Binder mutations against ribosomal-protein-alanine acetyltransferase

The target is ribosomal-protein-alanine acetyltransferase from Hyphomicrobiales.

Target sequence: MSDALRTEQVSVAHAEILSALHGRCFSDAWSPESMASLFATPGMLGVIATEHASDQPVGFVLMRAIDGEAEILTIGVLPEARGTGIGTFLLGIMLEEGISTVFLDVAEDNEAALRLYRSSEFEVVGRRAAYYKREDGTRVDSLTMKRVVG

Starting minibinder: MRRAELEGLEALSPEERRRLRALMREVVRREGLDDADPADDLHAALHHLMRELGIPEDPPILVVYDEAGEEVQRHELDAPPHDPLRRKFPPQVI

Predicted complex (target, then binder):
Amino acid sequence: MSDALRTEQVSVAHAEILSALHGRCFSDAWSPESMASLFATPGMLGVIATEHASDQPVGFVLMRAIDGEAEILTIGVLPEARGTGIGTFLLGIMLEEGISTVFLDVAEDNEAALRLYRSSEFEVVGRRAAYYKREDGTRVDSLTMKRVVG
Amino acid sequence: MRRAELEGLEALSPEERRRLRALMREVVRREGLDDADPADDLHAALHHLMRELGIPEDPPILVVYDEAGEEVQRHELDAPPHDPLRRKFPPQVI
């Protein structure tokens, strides 16, 4: 898997491509302006993963890290590239950045993400009832998950 | 009104338990729990105290119940509250 991918550390210069990738993954895409504004925040880190063979970006992760503790703000894999281990790869790369503890929030009904995080040694450490509002008006709990690194 | 409780205090000394409980009562009295911001303030205060005391392997848990007695929030205190950024950037993960 890792031989098939290369990575690039992201900065404000990537705001347009990050917005485009995010929009391929999520219906409520963050605009290029919103992406750019994140990089004014201290502790922003991120990676774009690109397939060697096609030279096409296929996934990304953005996180905020302060004093070795990190929160994943968003992580995405393009629909056509899912199920090939790219999410696991992205999580592994971020853990090599001197980070000792990683947190994320995920919707309770996001089965694919939960499988990814549990297989990556994340455990549930919190819950907020009715946090996500769906388009049909129903609400879904959020789970806070934690991984301790090394 | 909403109610807050602490669970998992057995790894703490009696003095540490008293400090956490006293802080919780003070913050709840001062700020209330009836909307999301006061619960985040309580979570932040308790998390900060846990970092000062040294976070045990099994950290204490903050639990918030609504007026009907239903659990509406649960947080291990080694986890920080939501970053204020989350108001503009809700979690979006795969």
């Amino acid at each position: 898997m890792s031989d098939a991918l290369r990575t690039e550390q992201v900065s404000v210069a990537h705001a347009e491509i990050l917005s485009a990738l995010h929009g391929r993954c999520f219906s409520d895409a963050w605009s290029p302006e919103s992406m750019a504004s994140l990089f004014a925040t201290p502790g922003m880190l991120g990676v774009i993963a690109t397939e060697h063979a096609s030279d096409q970006p296929v996934g990304f992760v953005l996180m905020r890290a302060i004093d070795g503790e990190a929160e994943i703000l968003t992580i995405g894999v393009l629909p056509e590239a899912r199920g090939t281990g790219i999410g696991t790869f992205l999580l592994g790369i971020m853990l090599e950045e001197g980070i000792s503890t990683v947190f994320l929030d995920v919707a309770e009904d996001n089965e694919a993400a939960l499988r990814l995080y549990r297989s990556s040694e994340f455990e549930v450490v919190g819950r907020r009832a009715a946090y996500y509002k769906r388009e049909d008006g129903t609400r879904v709990d959020s789970l806070t998950m934690k991984r301790v690194v090394g | 009104m909403r109610r807050a409780e602490l669970e998992g205090l057995e790894a703490l000394s009696p003095e540490e338990r008293r400090r956490l409980r006293a802080l919780m009562r003070e913050v709840v009295r001062r700020e209330g729990l009836d909307d999301a911001d006061p619960a985040d303030d309580l979570h932040a205060a308790l998390h900060h105290l846990m970092r000062e005391l040294g976070i045990p392997e099994d950290p204490p848990i903050l639990v918030v119940y609504d007026e009907a007695g239903e659990e509406v929030q649960r947080h291990e205190l080694d986890a920080p509250p939501h970053d204020p950024l989350r108001r503009k950037f809700p979690p979006q993960v795969i």

Every structure here, and every verdict on whether a mutation helps, harms or leaves binding unchanged, is computed rather than measured.

Trial 1 makes P90R in the starting design, the first incumbent, and the predicted effect is negative. The binder's loop proline only grazes target W30, whereas arginine lies against target F26 and forms a salt bridge with D28. It also approaches the like charge of target R134, and the pose shifts, breaking hydrogen bonds from binder H82 to target R128 and from binder R86 to the backbone of target I72. Repulsion and displacement may outweigh the new salt bridge.

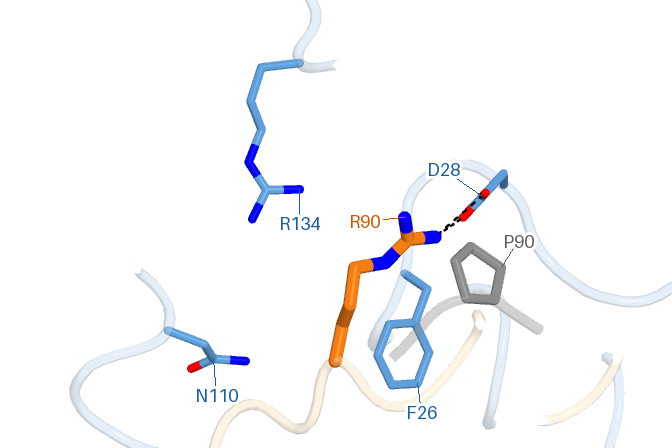
P90R near target F26, D28, N110 and R134, with the old binder laid onto the new pose, the old side chain gray, the new one orange and target residues blue. In every panel, a dashed line is a polar contact in that particular model; the text goes by what most predictions agree on, which may be fewer bonds.

Trial 2, P91F, leaves the binder less likely to bind, by the model. This loop proline rests against target D105, Y131 and Y132. Phenylalanine instead meets target I75 and Y117, with a backbone hydrogen bond to N110, all partners of binder V93 in the incumbent. Binder F89 also loses target L38, and binder Q92 loses target H22, suggesting that the large ring pulls the tail out of register.

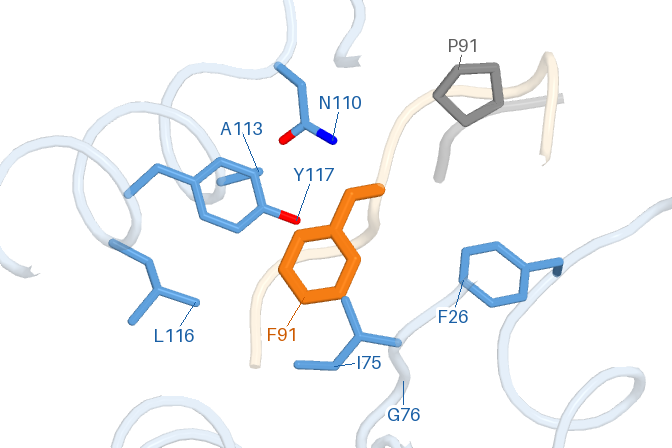
P91F near target I75, N110 and Y117, with the old binder laid onto the new pose.

Trial 3 tests P90M, with a strongly negative predicted effect. The model cannot place this variant reliably. Methionine frees a backbone that proline constrains, which may matter, but the original faint contact with target W30 does not explain so large a drop.

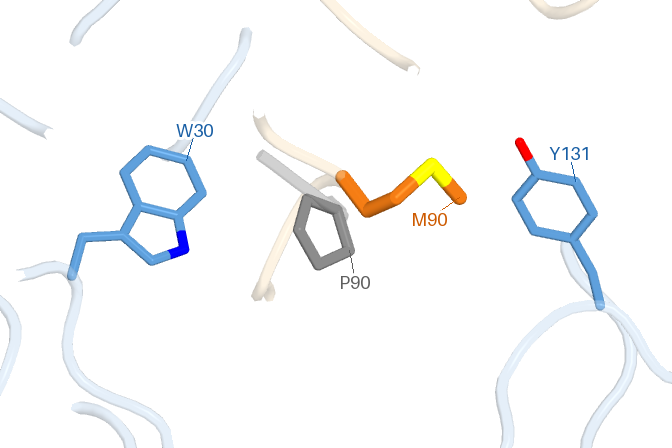
P90M with target W30 and Y131.

Trial 4 combines D40M+R51Q+E71Q+L85I. The predicted effect is about neutral, and the incumbent stays. In the binder's second helix, M40 gives up a slight contact with target R128, and Q51 loses the salt bridge to target E69. Binder Q71 still brushes target A129 from its loop, and I85 in the third helix preserves leucine's hydrophobic contact with target L38. Elsewhere, binder H75 gains target G126 and R127 while binder H82 loses target R128. Gains and losses may cancel, so no single mutation can be called harmless.

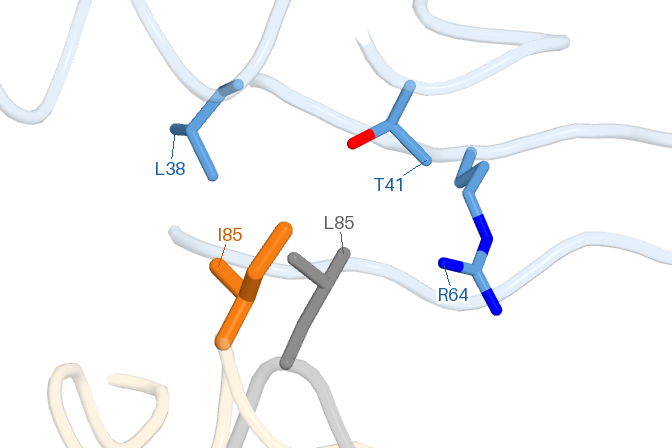
L85I with target L38, T41 and R64.

In trial 5, R51V makes binding less likely, by the model. Arginine reaches from the second helix to pair with target E69, while the short, uncharged valine finds no lasting partner. Binder P91 also loses contact with target Y131. The salt bridge appears useful, and the accompanying mutations in trial 4 may have offset its loss.

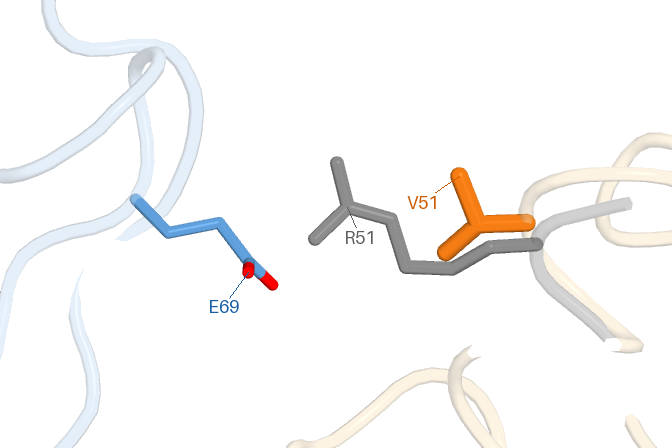
R51V with target E69.

Trial 6 introduces H82S, and the model finds the binder far less likely to bind. The loop histidine sits against target D105, R128 and Y131, hydrogen bonding to D105 and R128. The serine variant has no dependable pose. Serine can form hydrogen bonds too, but probably lacks the reach and flat surface that let the histidine ring link these residues.

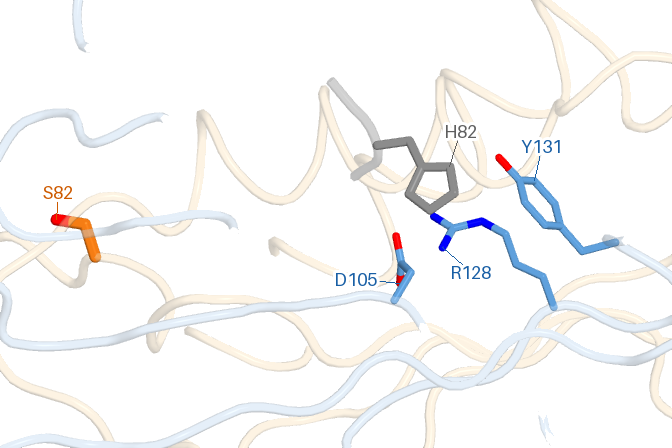
H82S laid onto the earlier pose, with target D105, R128 and Y131.

For trial 7, P81F, the predicted effect is negative. The loop proline only skims target R128, and phenylalanine makes no consistent contact. The damage seems to fall next door, where binder H82 loses its hold on target R128 and Y131, despite a new hydrogen bond between binder H47 and target E69. Proline may serve mainly to shape the loop that presents H82.

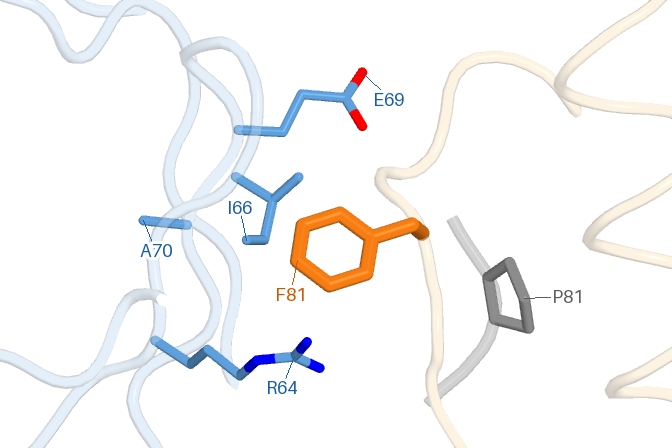
P81F near target R64, I66, E69 and A70, with the old binder laid onto the new pose.

Trial 8 makes D40E+R74W+H75E+E76L, and the predicted effect is strongly negative. In the incumbent's third strand, R74 and E76 form backbone hydrogen bonds with target R127 and V125, respectively. Binder H75 leans on target R128, which binder D40 lightly touches. No reliable arrangement emerges for the variant. Although strand pairing uses backbone atoms, replacing consecutive side chains could disturb it; the responsible mutation cannot be singled out.

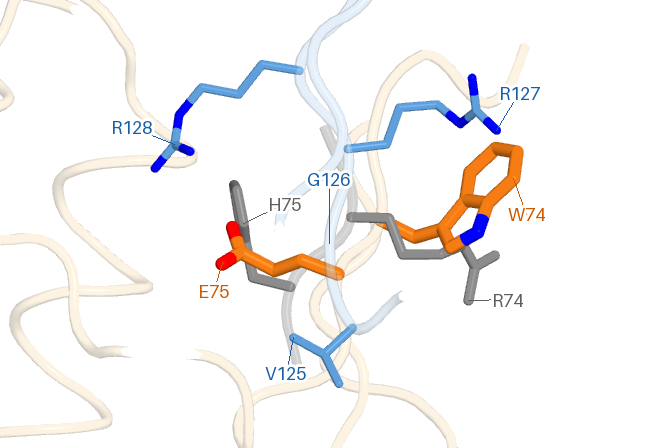
R74W+H75E laid onto the earlier pose, with target V125, G126, R127 and R128.

With R51D in trial 9, the model rates binding less likely. The salt bridge to target E69 disappears, aspartate finds no replacement, and binder H82 loses its hydrogen bonds to target D105 and R128. Like valine, aspartate cannot complement the target's glutamate, which supports a preference for a long, positive side chain here.

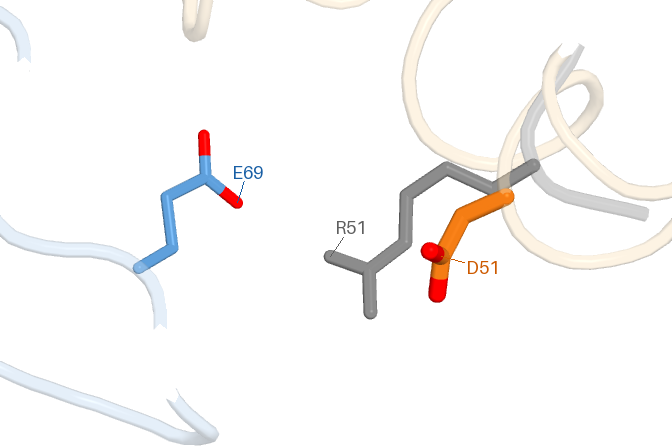
R51D with target E69.

Trial 10, E76Y+D78W+P91V+V93M, yields a design far less likely to bind, by the model. In the incumbent, E76 lies along target V125, D78 pairs with target K146, P91 meets target Y131 and Y132, and V93 nestles against target I75, V106 and Y117. The variant's placement is too uncertain to read contacts from. Removing a salt bridge and adding bulk at fitted positions are both plausible causes, but they are not separated here.

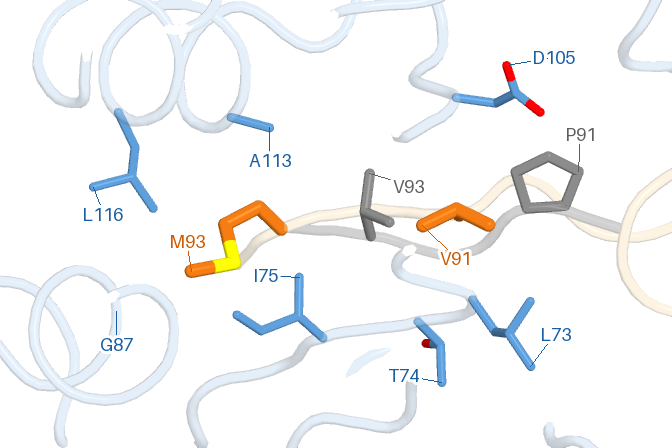
P91V+V93M with target residues including L73, I75, D105 and L116.

Trial 11 combines L23E+M24V+H75T+P90K. The predicted effect is positive, and this design becomes the incumbent. Binder positions 23 and 24, in the first helix, have no stable target contact before or after. On the third strand, T75 trades histidine's contact with target R128 for light touches on V125, G126 and R127. Binder K90 lies against target Y131, where proline only grazed target W30. Binder P80 and L85 gain contacts with target E71 and R64, respectively, though binder H82 loses its packing against target D105.

Lysine's long chain and positive tip suit an aromatic neighbor. Since arginine and methionine fared poorly at this position, any benefit would seem to depend on a particular fit, beyond charge or length alone. The credit could also belong to the other mutations.

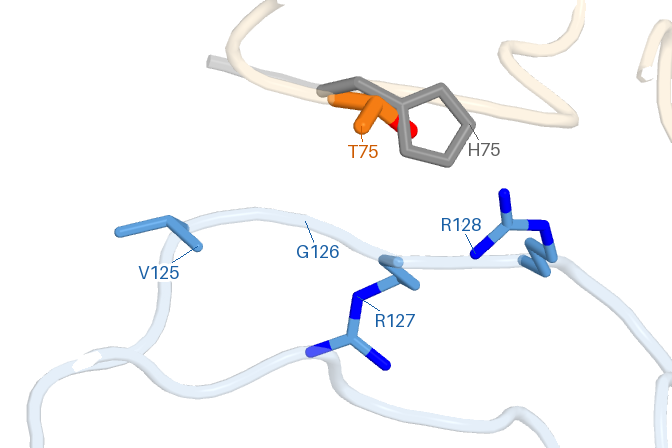
H75T with target V125, G126, R127 and R128.

Trial 12 applies I61P+E76Q+H82R+P84A to the new incumbent, with a strongly negative predicted effect. Binder I61, in the second strand, and P84, in the third helix, have no persistent target contacts, while E76 pairs with target V125 and H82 now hydrogen bonds to target D105, R128 and Y131. The variant cannot be positioned with confidence. Losing histidine is a reasonable suspect given H82S, but a proline within a strand could also damage the binder's fold.

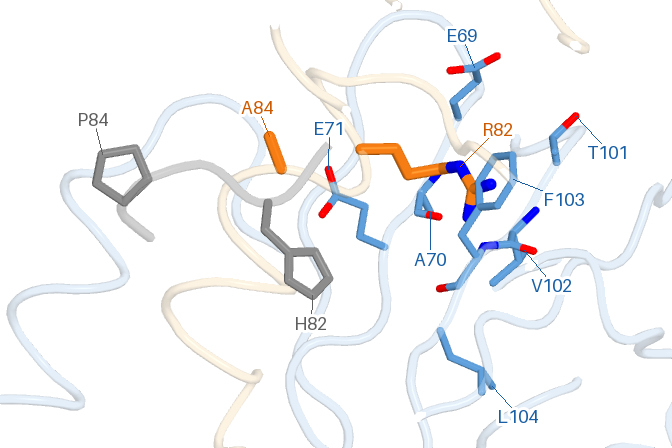
H82R+P84A laid onto the earlier pose, with target residues including E69, E71 and F103.

In trial 13, P80M makes the binder far less likely to bind, by the model. The loop proline fits against target E71 and F103, and the methionine variant gives no trustworthy pose. Proline's compact ring probably supplies both a surface for the aromatic F103 and a fixed backbone turn, a combination that flexible methionine cannot offer.

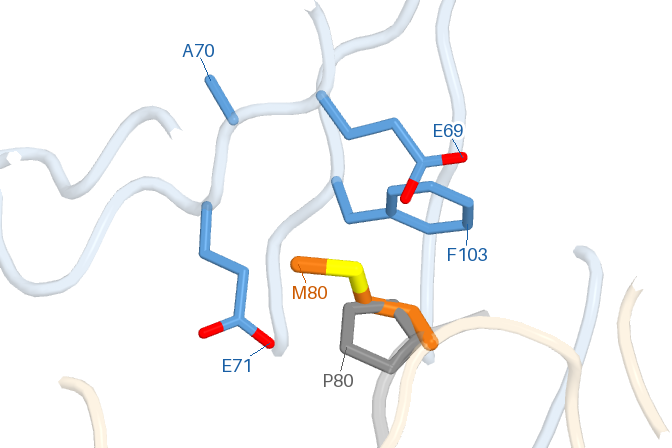
P80M with target E69, A70, E71 and F103.

Trial 14 tests Q73M. Its predicted effect is positive, and the mutation is carried forward. Both side chains lie against target R128 from the third strand, but methionine may better match the hydrocarbon portion of that arginine. Farther along the strand, binder E76 gains a salt bridge with target K146, which may also contribute.

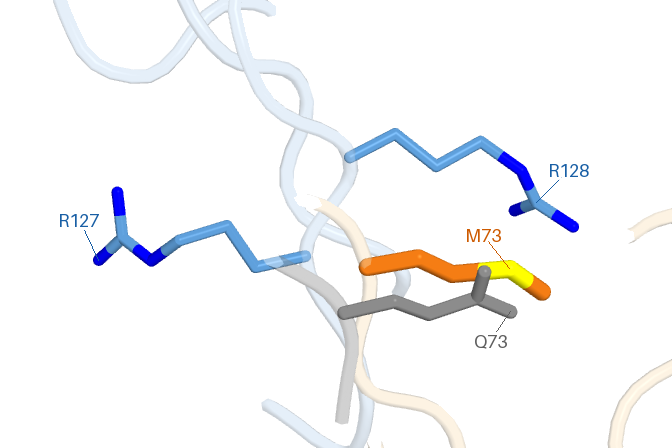
Q73M with target R127 and R128.

Trial 15 makes P38E, and the model finds binding more likely, so it joins the incumbent. Neither residue at this second-helix position holds a steady contact with the target. The only gain is elsewhere, between binder L85 and target T41. An indirect effect on the helix is possible, but the contacts do not establish a cause.

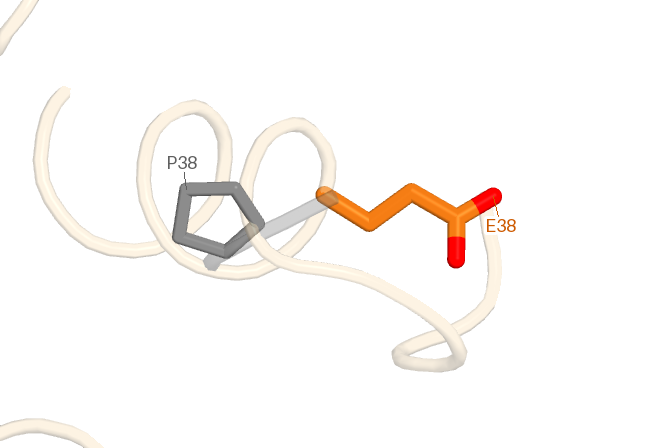
P38E with the old binder laid onto the new pose and no target residue close enough to draw.

The best design carries L23E+M24V+P38E+Q73M+H75T+P90K. By the model, it is far more likely to bind than the starting design, and its interface is predicted with confidence.

Final sequence: MRRAELEGLEALSPEERRRLRAEVREVVRREGLDDADEADDLHAALHHLMRELGIPEDPPILVVYDEAGEEVMRTELDAPPHDPLRRKFKPQVI

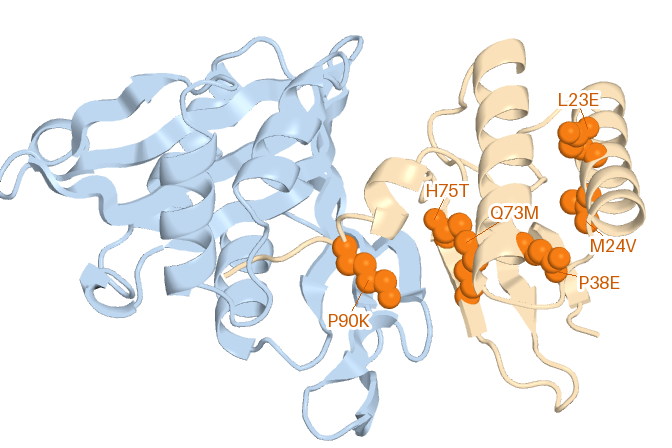
The final complex, with the target pale blue, the binder pale orange and side chains that differ from the start as orange spheres.

The predictions favor a binder whose strand pairs with the target's, through the backbones of binder V72, R74 and E76 against target A129, R127 and V125. Methionine is preferred to glutamine at binder position 73, beside target R128. Around this strand, the favored design matches charges: binder D40 with target R128, binder R51 with target E69, and binder E76 and D78 with target K146. Farther on, binder D83 pairs with target R64, and binder R86 with target E71 and D105. Of these charged positions, only R51 is tested alone, and arginine is favored over valine and aspartate.

In the loop after the strand, the predictions favor rigid prolines at binder positions 80 and 81 and a histidine at 82 that links target D105, R128 and Y131. Hydrophobic binder L85 and F89 cover the patch around target L38. In the tail, binder K90 and P91 meet target Y131, polar binder Q92 hydrogen bonds to the target's backbone, and binder V93 and I94 supply aliphatic side chains around target I75. Apart from P91, these helix and tail preferences rest on modelled contacts or combined mutations.

The predictions argue against replacing binder H82, removing the positive charge at 51, putting large hydrophobic residues in place of P80, P81 or P91, using arginine or methionine at 90, or rewriting the paired strand wholesale. They favor keeping the loop's shape and the charge pairs intact while refining the side chains around them.